# Mutational analysis of an antibody Fv against NAD kinase

The target is NAD kinase (nadK) from Syntrophomonas wolfei subsp. wolfei, the enzyme that phosphorylates NAD to NADP. Its site spans helices, strands and loops and mixes nonpolar with charged side chains. Every structure, gain, loss and neutral result described here is computed rather than measured.

Target sequence: MKIILVNNRFKENTEKKAQEIAGQLSALNVEVIIDNGLDEPYAGTVDFIMVLGGDGTMLRAARRYGQRAIPVLGVNMGTVGFLSNIEINELAEYLPLILREEYSLEARMMLEVAVFQQQSLLTRVFCLNELLLRSNSPRMLSFALEISGQKLEPYRGDGLIVSTTTGSTAYSLSAGGPIADPQLDAFIVTPVASHIINKRPLVVSPEREISLHLLEEREAIIGIDGQIKMDFGAENRVLIKRAPHPLLMVNLKAKPFFTSIDRSLQRQ

Starting Fv: VH: QVQLVQSGAEVKKPGSSVKVSCKASGGTFSNYAIHWVRQAPGQGLEWMGVIIPILGTADYNQRFKGRVTITADESTSTAYMELSSLRSEDTAVYYCARGHTWKTSHGYFDYWGQGTLVTVSS VL: DIVMTQTPLSLSVTPGQPASISCRSSQSLLHSIGFNYLHWYLQKPGQSPQLLIYLGSNRASGVPDRFSGSGSGTDFTLKISRVEAEDVGVYYCMQALQTPLTFGQGTKLEIK

Computed backbone of the complex, before any changes:
């Protein structure tokens, strides 16, 4: 059995704890790969991914490994979020279940984001929470949104968020989008400070394709999960689809999403 | 409580097809592999194949090569097994069973359907 | 395919006496992390199979402690310390190390 431990290199406590856990797993004849974010993602076959940290560390793991159909467990190391399942002090209790594969999975939709310059693909990335298009200057953006070839009236404002249901509690929420049940598959399209009064958040079928491009020269940024930034100009367009594979989140302990919303939002 | 309820008994002619349903209740459907096992009269258990609803993938016993198709409908929590080109030796009780895990292997079957008798006679 | 061989194929036991059923695989069922992917089922007359033992030695929920599983690698044993009338049926071992999943031939347990 081979497991990836994902931690945050900027938090010394998580690195030390990752090495402790790797030692415990190695004593059980489990091969362990540590991913602290410094190296390229591990490319070999693995059976399980354990994320030591908060929602931010989970987002990085999802971008790196989420398309590989590998179970991913969120282990909370202090700050309770939406993406952890167990606490670090509970890991010894649950480890026998992990090794026996006595757990369930919850599928979480991901976005596939393709950025083009004219006709050439520049990059393809996957994300768990959202794509943000925003202005990189004091000026508003003027941009076009297409949904499966259907052109909406032009947008004017600070930008736009295209979120998964998992991302509905992140930036989309702050911009006025709804909280969505993460078990649903959908896009949530939320304007950011729209100058156009009738531009409301949209909930869109996961089977749709979403396209964005600028209608005039402006400095803009594409943000991915609040962690990756890319310059975006009038020569670019972005295509957003449901990713081919969901993130497979491990469920060892019941997590009552609806009864825990207030606690989880207070911590972010 | 988890329950697996199968469709009723069927009588079929040689060369035809049968599609047996298995409806899960009392638990999460897509999180677990659904296996199909048959038992000819007076005989032992024979594994036919498996569907993993959360992945949308199936795996089959090569003995049934091209005759068996296993599918799942997550919206109704129902798995289906279709066996084509029926022969008299396909007369058996067909069971669905839930694996404890989402994988095609490693699973133990903690819940079983009641069984569906399929009789193939001319 | 992994071949599973049960012995005996039939067993007649006086109530209150012990019973033992052997299961042998054509290759090791022991995973490198120390688990044996070998499970035991009981099919009572007119019923669906039910899980008794998983991963070689673990009793399923609700299974009496008179049932025990042991063995590793290629040789496995199901023991009933004191047979009761309700234990009548056919016992099957199953390997789950790899597909196709395969069962033993079954062992029919009867009361004398």
């Amino acid at each position: 059995m081979k497991i990836i431990l994902v931690n945050n290199r900027f938090k010394e406590n998580t690195e030390k704890k990752a090495q402790e856990i790797a030692g415990q797993l190695s004593a059980l004849n489990v091969e362990v790969i540590i991913d602290n974010g410094l190296d390229e993602p591990y490319a070999g076959t693995v059976d399980f991914i354990m994320v030591l940290g908060g929602d931010g560390t989970m987002l990085r793991a999802a971008r790196r490994y989420g398309q590989r159909a590998i179970p991913v467990l969120g282990v909370n190391m202090g700050t309770v979020g939406f993406l952890s399942n167990i606490e670090i002090n509970e890991l010894a209790e649950y480890l026998p279940l992990i090794l026996r594969e006595e757990y369930s999975l919850e599928a979480r939709m991901m976005l596939e984001v393709a950025v083009f310059q004219q006709q050439s693909l520049l990059t393809r990335v996957f994300c768990l929470n959202e794509l943000l298009l925003r202005s990189n200057s004091p000026r508003m953006l003027s941009f076009a949104l297409e949904i499966s070839g259907q052109k909406l009236e032009p947008y004017r404002g600070d930008g736009l968020i295209v979120s998964t249901t998992t991302g509905s509690t992140a930036y989309s929420l702050s911009a006025g989008g709804p909280i969505a049940d993460p078990q649903l598959d959908a896009f949530i399209v939320t304007p950011v400070a729209s100058h156009i009064i009738n531009k409301r958040p949209l909930v869109v079928s996961p089977e749709r394709e979403i396209s964005l491009h600028l209608l005039e020269e402006r400095e803009a940024i594409i943000g991915i999960d609040g962690q990756i930034k890319m310059d975006f100009g009038a020569e670019n367009r972005v295509l957003i689809k449901r990713a081919p594979h969901p993130l497979l989140m491990v469920n060892l302990k019941a997590k009552p999403f609806f009864t825990s919303i207030d606690r989880s939002l207070q911590r972010q | 409580q988890v329950q697996l309820v199968q469709s009723g008994a069927e009588v079929k002619k040689p060369g035809s097809s049968v599609k047996v349903s298995c409806k899960a209740s009392g638990g999460t459907f897509s999180n677990y592999a659904i296996h199909w096992v048959r038992q000819a009269p007076g005989q032992g258990l024979e594994w036919m194949g498996v569907i993993i609803p959360i992945l949308g993938t199936a795996d089959y016993n090569q003995r049934f090569k091209g005759r068996v198709t296993i599918t799942a409908d997550e919206s109704t929590s129902t798995a289906y097994m279709e066996l084509s080109s029926l022969r008299s030796e396909d007369t058996a009780v067909y069971y669905c069973a839930r694996g404890h895990t989402w994988k095609t292997s490693h699973g133990y079957f903690d819940y079983w359907g009641q069984g569906t008798l399929v009789t193939v006679s001319s | 395919d992994i071949v599973m061989t049960q012995t005996p194929l039939s067993l007649s036991v006086t109530p209150g006496q012990p019973a033992s059923i052997s299961c042998r695989s054509s290759q090791s069922l022991l995973h490198s992390i120390g688990f044996n992917y070998l499970h035991w089922y009981l099919q009572k007359p007119g019923q669906s199979p039910q899980l008794l033992i998983y991963l070689g030695s673990n009793r399923a929920s609700g299974v009496p402690d008179r049932f025990s599983g042991s063995g590793s690698g290629t040789d496995f044993t199901l023991k009933i310390s004191r047979v009761e009338a309700e234990d009548v049926g056919v016992y099957y071992c199953m390997q789950a190390l790899q597909t196709p999943l395969t069962f033993g031939q079954g062992t029919k347990l009867e009361i004398k």

HC and LC denote the antibody's heavy and light chains, each numbered sequentially. Initially, the HC covers target Pro71, Leu105, Ala107 and Leu248 and makes polar contacts with target Glu101 and Glu102. The LC meets target Met1, Asn29, Leu99 and Arg100. Each step mutates the baseline, the best design so far, and is compared with it.

## Step 1

Mutating HC asparagine 31 to serine and LC histidine 39 to tyrosine gives a design that ranks lower, and both mutations are dropped. HC Asn31 lies against target Ser104 and Leu105, hydrogen bonding to the latter's backbone, whereas LC His39 has no consistent target contact. The mutant cannot be placed reliably on the target, and neither mutation can be singled out.

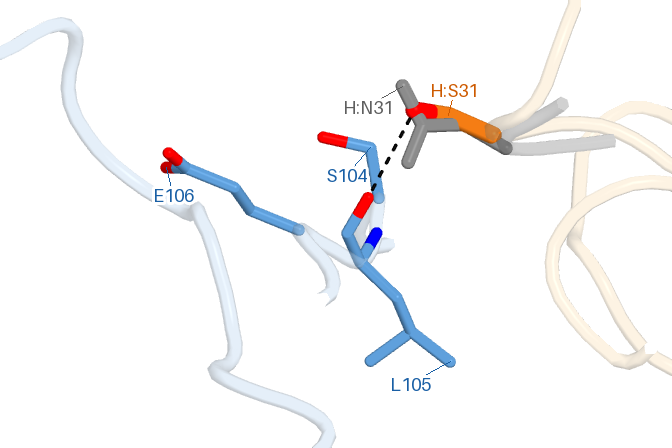
HC asparagine 31 to serine, with the old side chain in gray, the new one in orange and target Ser104, Leu105 and Glu106 in blue. Dashes in these pictures mark polar contacts in a single prediction; a bond that most other predictions lack is treated as absent in the text.

## Step 2

Together, HC tyrosine 32 to leucine and LC isoleucine 33 to phenylalanine are predicted to be severely damaging, so the baseline stands. HC Tyr32 only grazes target Ser104, while LC Ile33 rests on target Met1. An altered HC loop or crowding near that methionine could be responsible, but the mutant complex is too uncertain to tell.

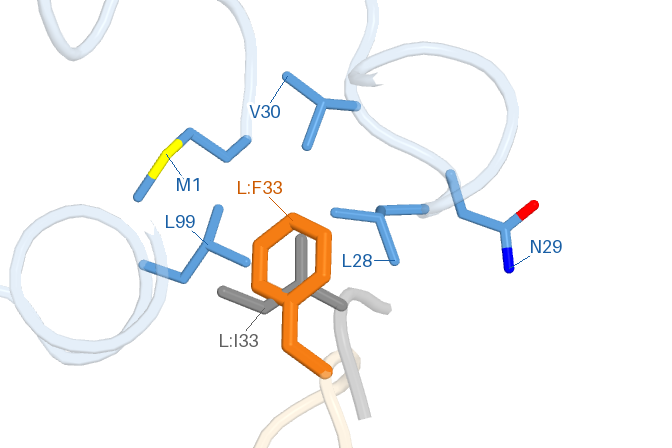
LC isoleucine 33 to phenylalanine, near target Met1, Asn29 and Leu99.

## Step 3

With HC asparagine 31 to serine and LC phenylalanine 35 to tyrosine, predicted binding is improved, and both enter the baseline. HC Ser31 still meets target Ser104 and Leu105, here without the hydrogen bond, and LC Tyr35 covers target Leu99 and Arg100 as phenylalanine does. These contacts do not explain the gain. Since the serine also appears in step 1, LC Tyr39 is the likelier cause of that loss.

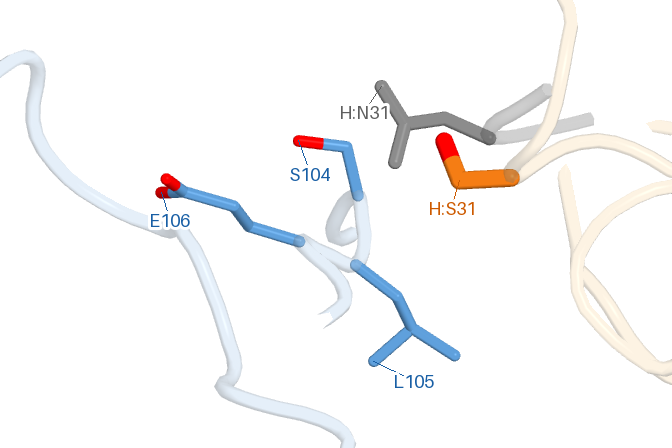
HC asparagine 31 to serine, beside target Ser104, Leu105 and Glu106.

## Step 4

HC glycine 27 to aspartate is predicted to be harmless, but brings no advantage and is not kept. Neither residue steadily engages the target, which may be why the added charge is tolerated. Contacts shift elsewhere, with HC Leu55 trading target Leu248 for Ala69.

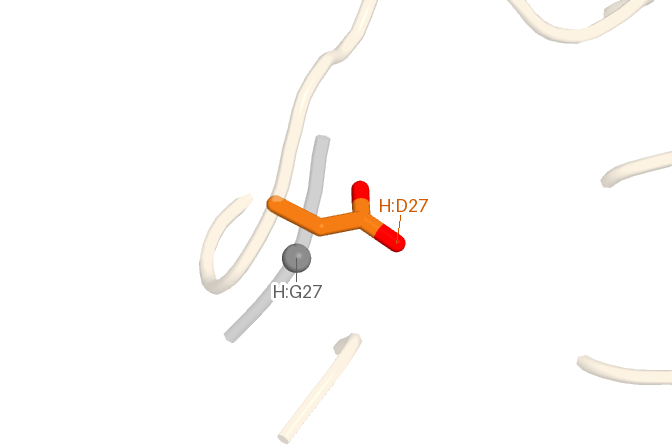
HC glycine 27 to aspartate, with no target residue close enough to be drawn.

## Step 5

The combination of LC serine 32 to aspartate, LC tyrosine 35 to leucine and LC leucine 55 to phenylalanine ranks slightly higher and becomes the baseline. LC residue 32 keeps its hydrogen bond to target Asn29, made through its own backbone. The smaller LC Leu35 gives up target Leu99 but retains Arg100, against which LC Phe55 now sets an aromatic ring in place of leucine. HC Lys103 also gains a salt bridge to target Asp47. This step alone cannot apportion the benefit.

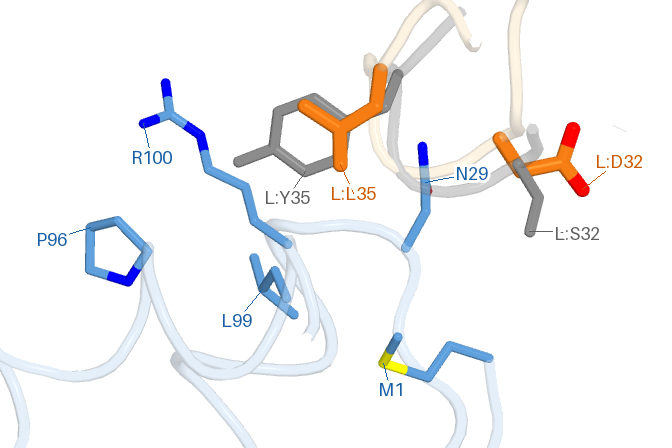
LC tyrosine 35 to leucine and LC serine 32 to aspartate, near target Asn29, Leu99 and Arg100.

## Step 6

Predicted binding is essentially unchanged by LC histidine 31 to leucine, and the baseline is retained. The histidine's marginal contact with target Met1 disappears, suggesting that it contributes little. Elsewhere, LC Asn58 gains a hydrogen bond to target Arg100 while LC Ile33 leaves target Leu99.

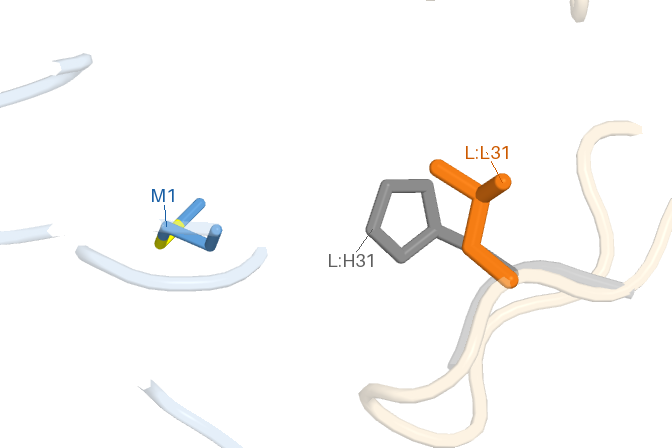
LC histidine 31 to leucine, shown with target Met1.

## Step 7

A design carrying HC serine 30 to lysine and LC histidine 31 to arginine is superior by the score, and both are carried forward. HC Lys30 just reaches target Ala107, where serine has no stable contact. LC Arg31 brushes target Met1, like histidine, but also extends to Asp47. Long, positive side chains plausibly suit a site with several acidic residues, although the two contributions are not separated.

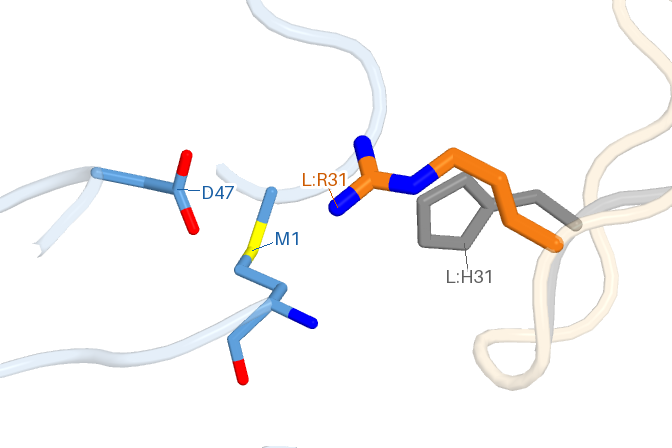
LC histidine 31 to arginine, shown with target Met1 and Asp47.

## Step 8

LC leucine 35 to aspartate with LC tyrosine 37 to methionine ranks far lower and is discarded. LC Leu35 sits against target Arg100, whereas the aspartate only skims Leu99 and Arg100 and forms no salt bridge. LC Met37 loses the tyrosine's faint contact with target Leu99. The loss may reflect giving up nonpolar packing for a charge that finds no partner.

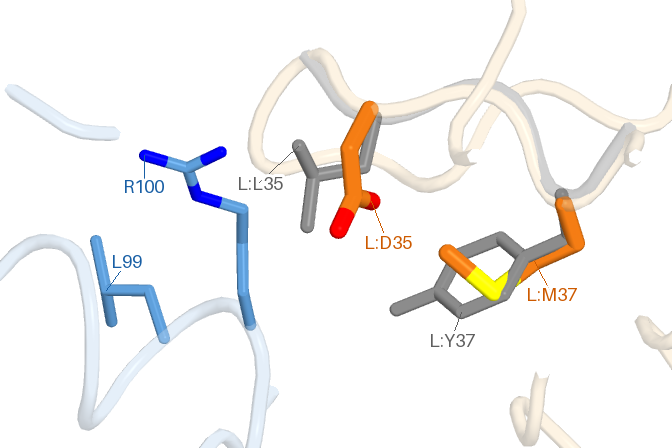
LC leucine 35 to aspartate and LC tyrosine 37 to methionine, near target Leu99 and Arg100.

## Step 9

HC valine 50 to glycine and LC phenylalanine 55 to leucine are jointly predicted to be tolerated, with no net gain, so the baseline stays. HC residue 50 has no persistent target contact in either form, and LC residue 55 meets target Arg100 in both. Other changes may offset one another: HC Trp102 gains target Leu248, for example, while HC Lys103 loses its salt bridge to target Asp47.

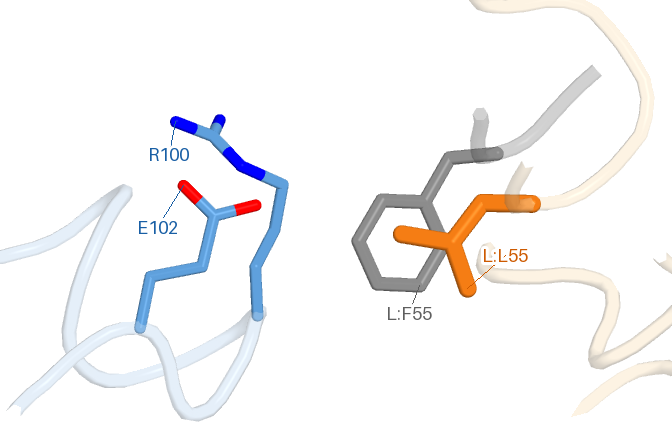
LC phenylalanine 55 to leucine, near target Arg100 and Glu102.

## Step 10

Alone, LC phenylalanine 55 to leucine is slightly inferior by the score, and phenylalanine remains. Both side chains contact target Arg100, but a flat ring may offer arginine a better surface. Indirect effects are also possible, since LC Arg31 replaces HC Lys103 as the salt-bridge partner of target Asp47.

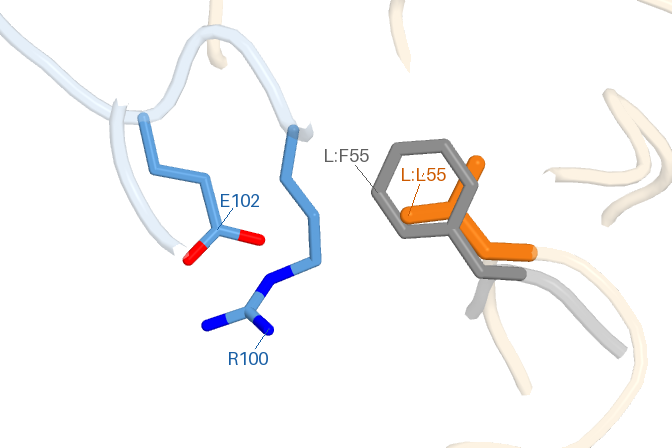
LC phenylalanine 55 to leucine, shown with target Arg100 and Glu102.

## Step 11

HC glycine 56 to serine ranks about level with the baseline and is not adopted. Neither residue makes a lasting target contact, and the position apparently has room for a small polar side chain.

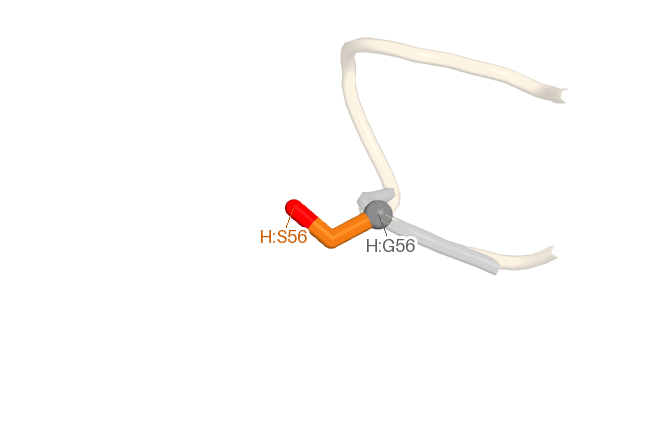
HC glycine 56 to serine, with no target residue near enough to appear.

## Step 12

By itself, HC valine 50 to glycine is predicted to be slightly helpful and joins the baseline. Neither residue consistently touches the target, so the effect is presumably indirect, perhaps through a resettling of the loops. HC Leu55 gains target Ala69, and LC Arg31 settles on target Met1 and pairs with Asp47, while HC Ser31 and Lys103 lose some contacts. This small gain and the small loss in step 10 fit the neutral result of step 9.

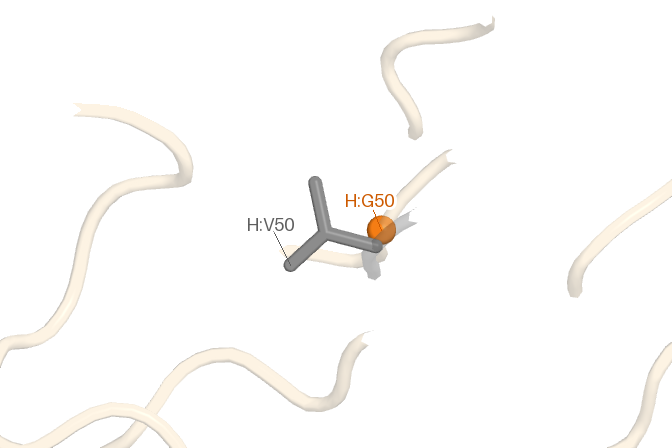
HC valine 50 to glycine, with no target residue close enough to be shown.

## Step 13

Predicted binding is greatly reduced by HC tryptophan 102 to methionine with HC lysine 103 to asparagine, and neither is kept. In the baseline, the broad tryptophan ring covers target Pro71 and Leu105, and the lysine forms a salt bridge with target Glu101. No dependable placement emerges for the mutant. Losing the ring, the charge or both probably removes an anchor.

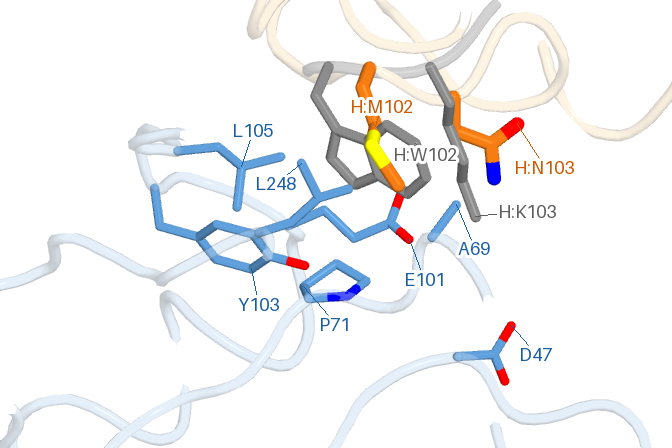
HC tryptophan 102 to methionine and HC lysine 103 to asparagine, near target Asp47, Pro71, Glu101 and Leu105.

## Step 14

LC aspartate 32 to tyrosine and LC phenylalanine 55 to aspartate are together predicted to be very harmful, leaving the baseline in place. LC Tyr32 exchanges the hydrogen bond to target Asn29 for contacts with Met1 and Leu99, including a bond to the Leu99 backbone. LC Asp55 replaces ring packing on target Arg100 with a salt bridge. However, HC His100 loses its hold on target Arg100 and Glu102, and HC His106 its packing against target Glu101. These losses may outweigh the new contacts.

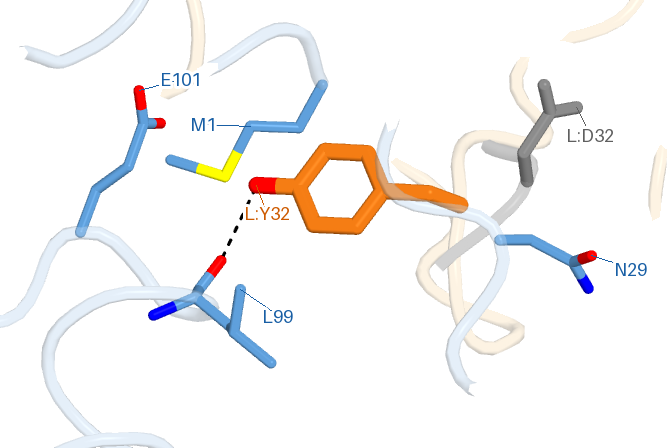
LC aspartate 32 to tyrosine, near target Met1, Asn29, Leu99 and Glu101.

## Final design and target preferences

The best design is that of step 12, which ranks far higher than the start and has a confidently predicted interface. It carries HC Lys30, Ser31 and Gly50 with LC Arg31, Asp32, Leu35 and Phe55.

Final Fv: VH: QVQLVQSGAEVKKPGSSVKVSCKASGGTFKSYAIHWVRQAPGQGLEWMGGIIPILGTADYNQRFKGRVTITADESTSTAYMELSSLRSEDTAVYYCARGHTWKTSHGYFDYWGQGTLVTVSS VL: DIVMTQTPLSLSVTPGQPASISCRSSQSLLRDIGLNYLHWYLQKPGQSPQLLIYFGSNRASGVPDRFSGSGSGTDFTLKISRVEAEDVGVYYCMQALQTPLTFGQGTKLEIK

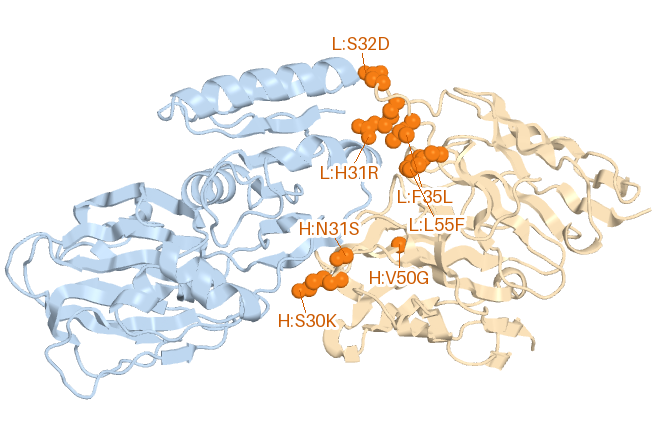
The final complex, with the target in pale blue, the Fv in pale orange and side chains that differ from the start as orange spheres.

On the HC side, the predictions favor nonpolar cover, with HC Trp102 on target Pro71 and Leu105, and HC Ile54 and Leu55 around target Leu248. Target Glu101 and Glu102 are met by a positive charge and hydrogen-bonding side chains, from HC Lys103, His106 and Tyr108, while HC His100 bonds to the backbone of target Arg100. Of these positions, only HC 102 and 103 are tested, and only together.

On the LC side, the favored design places LC Arg31 by target Asp47, LC Ile33 on target Met1, and LC Leu35 and Phe55 against target Arg100, with phenylalanine slightly preferred to leucine at LC 55. The predictions disfavor removing the HC tryptophan and lysine together. They also caution against replacing the nonpolar partners of target Arg100 with aspartate: despite the complementary charge, both such designs rank far lower, although each carries a second mutation.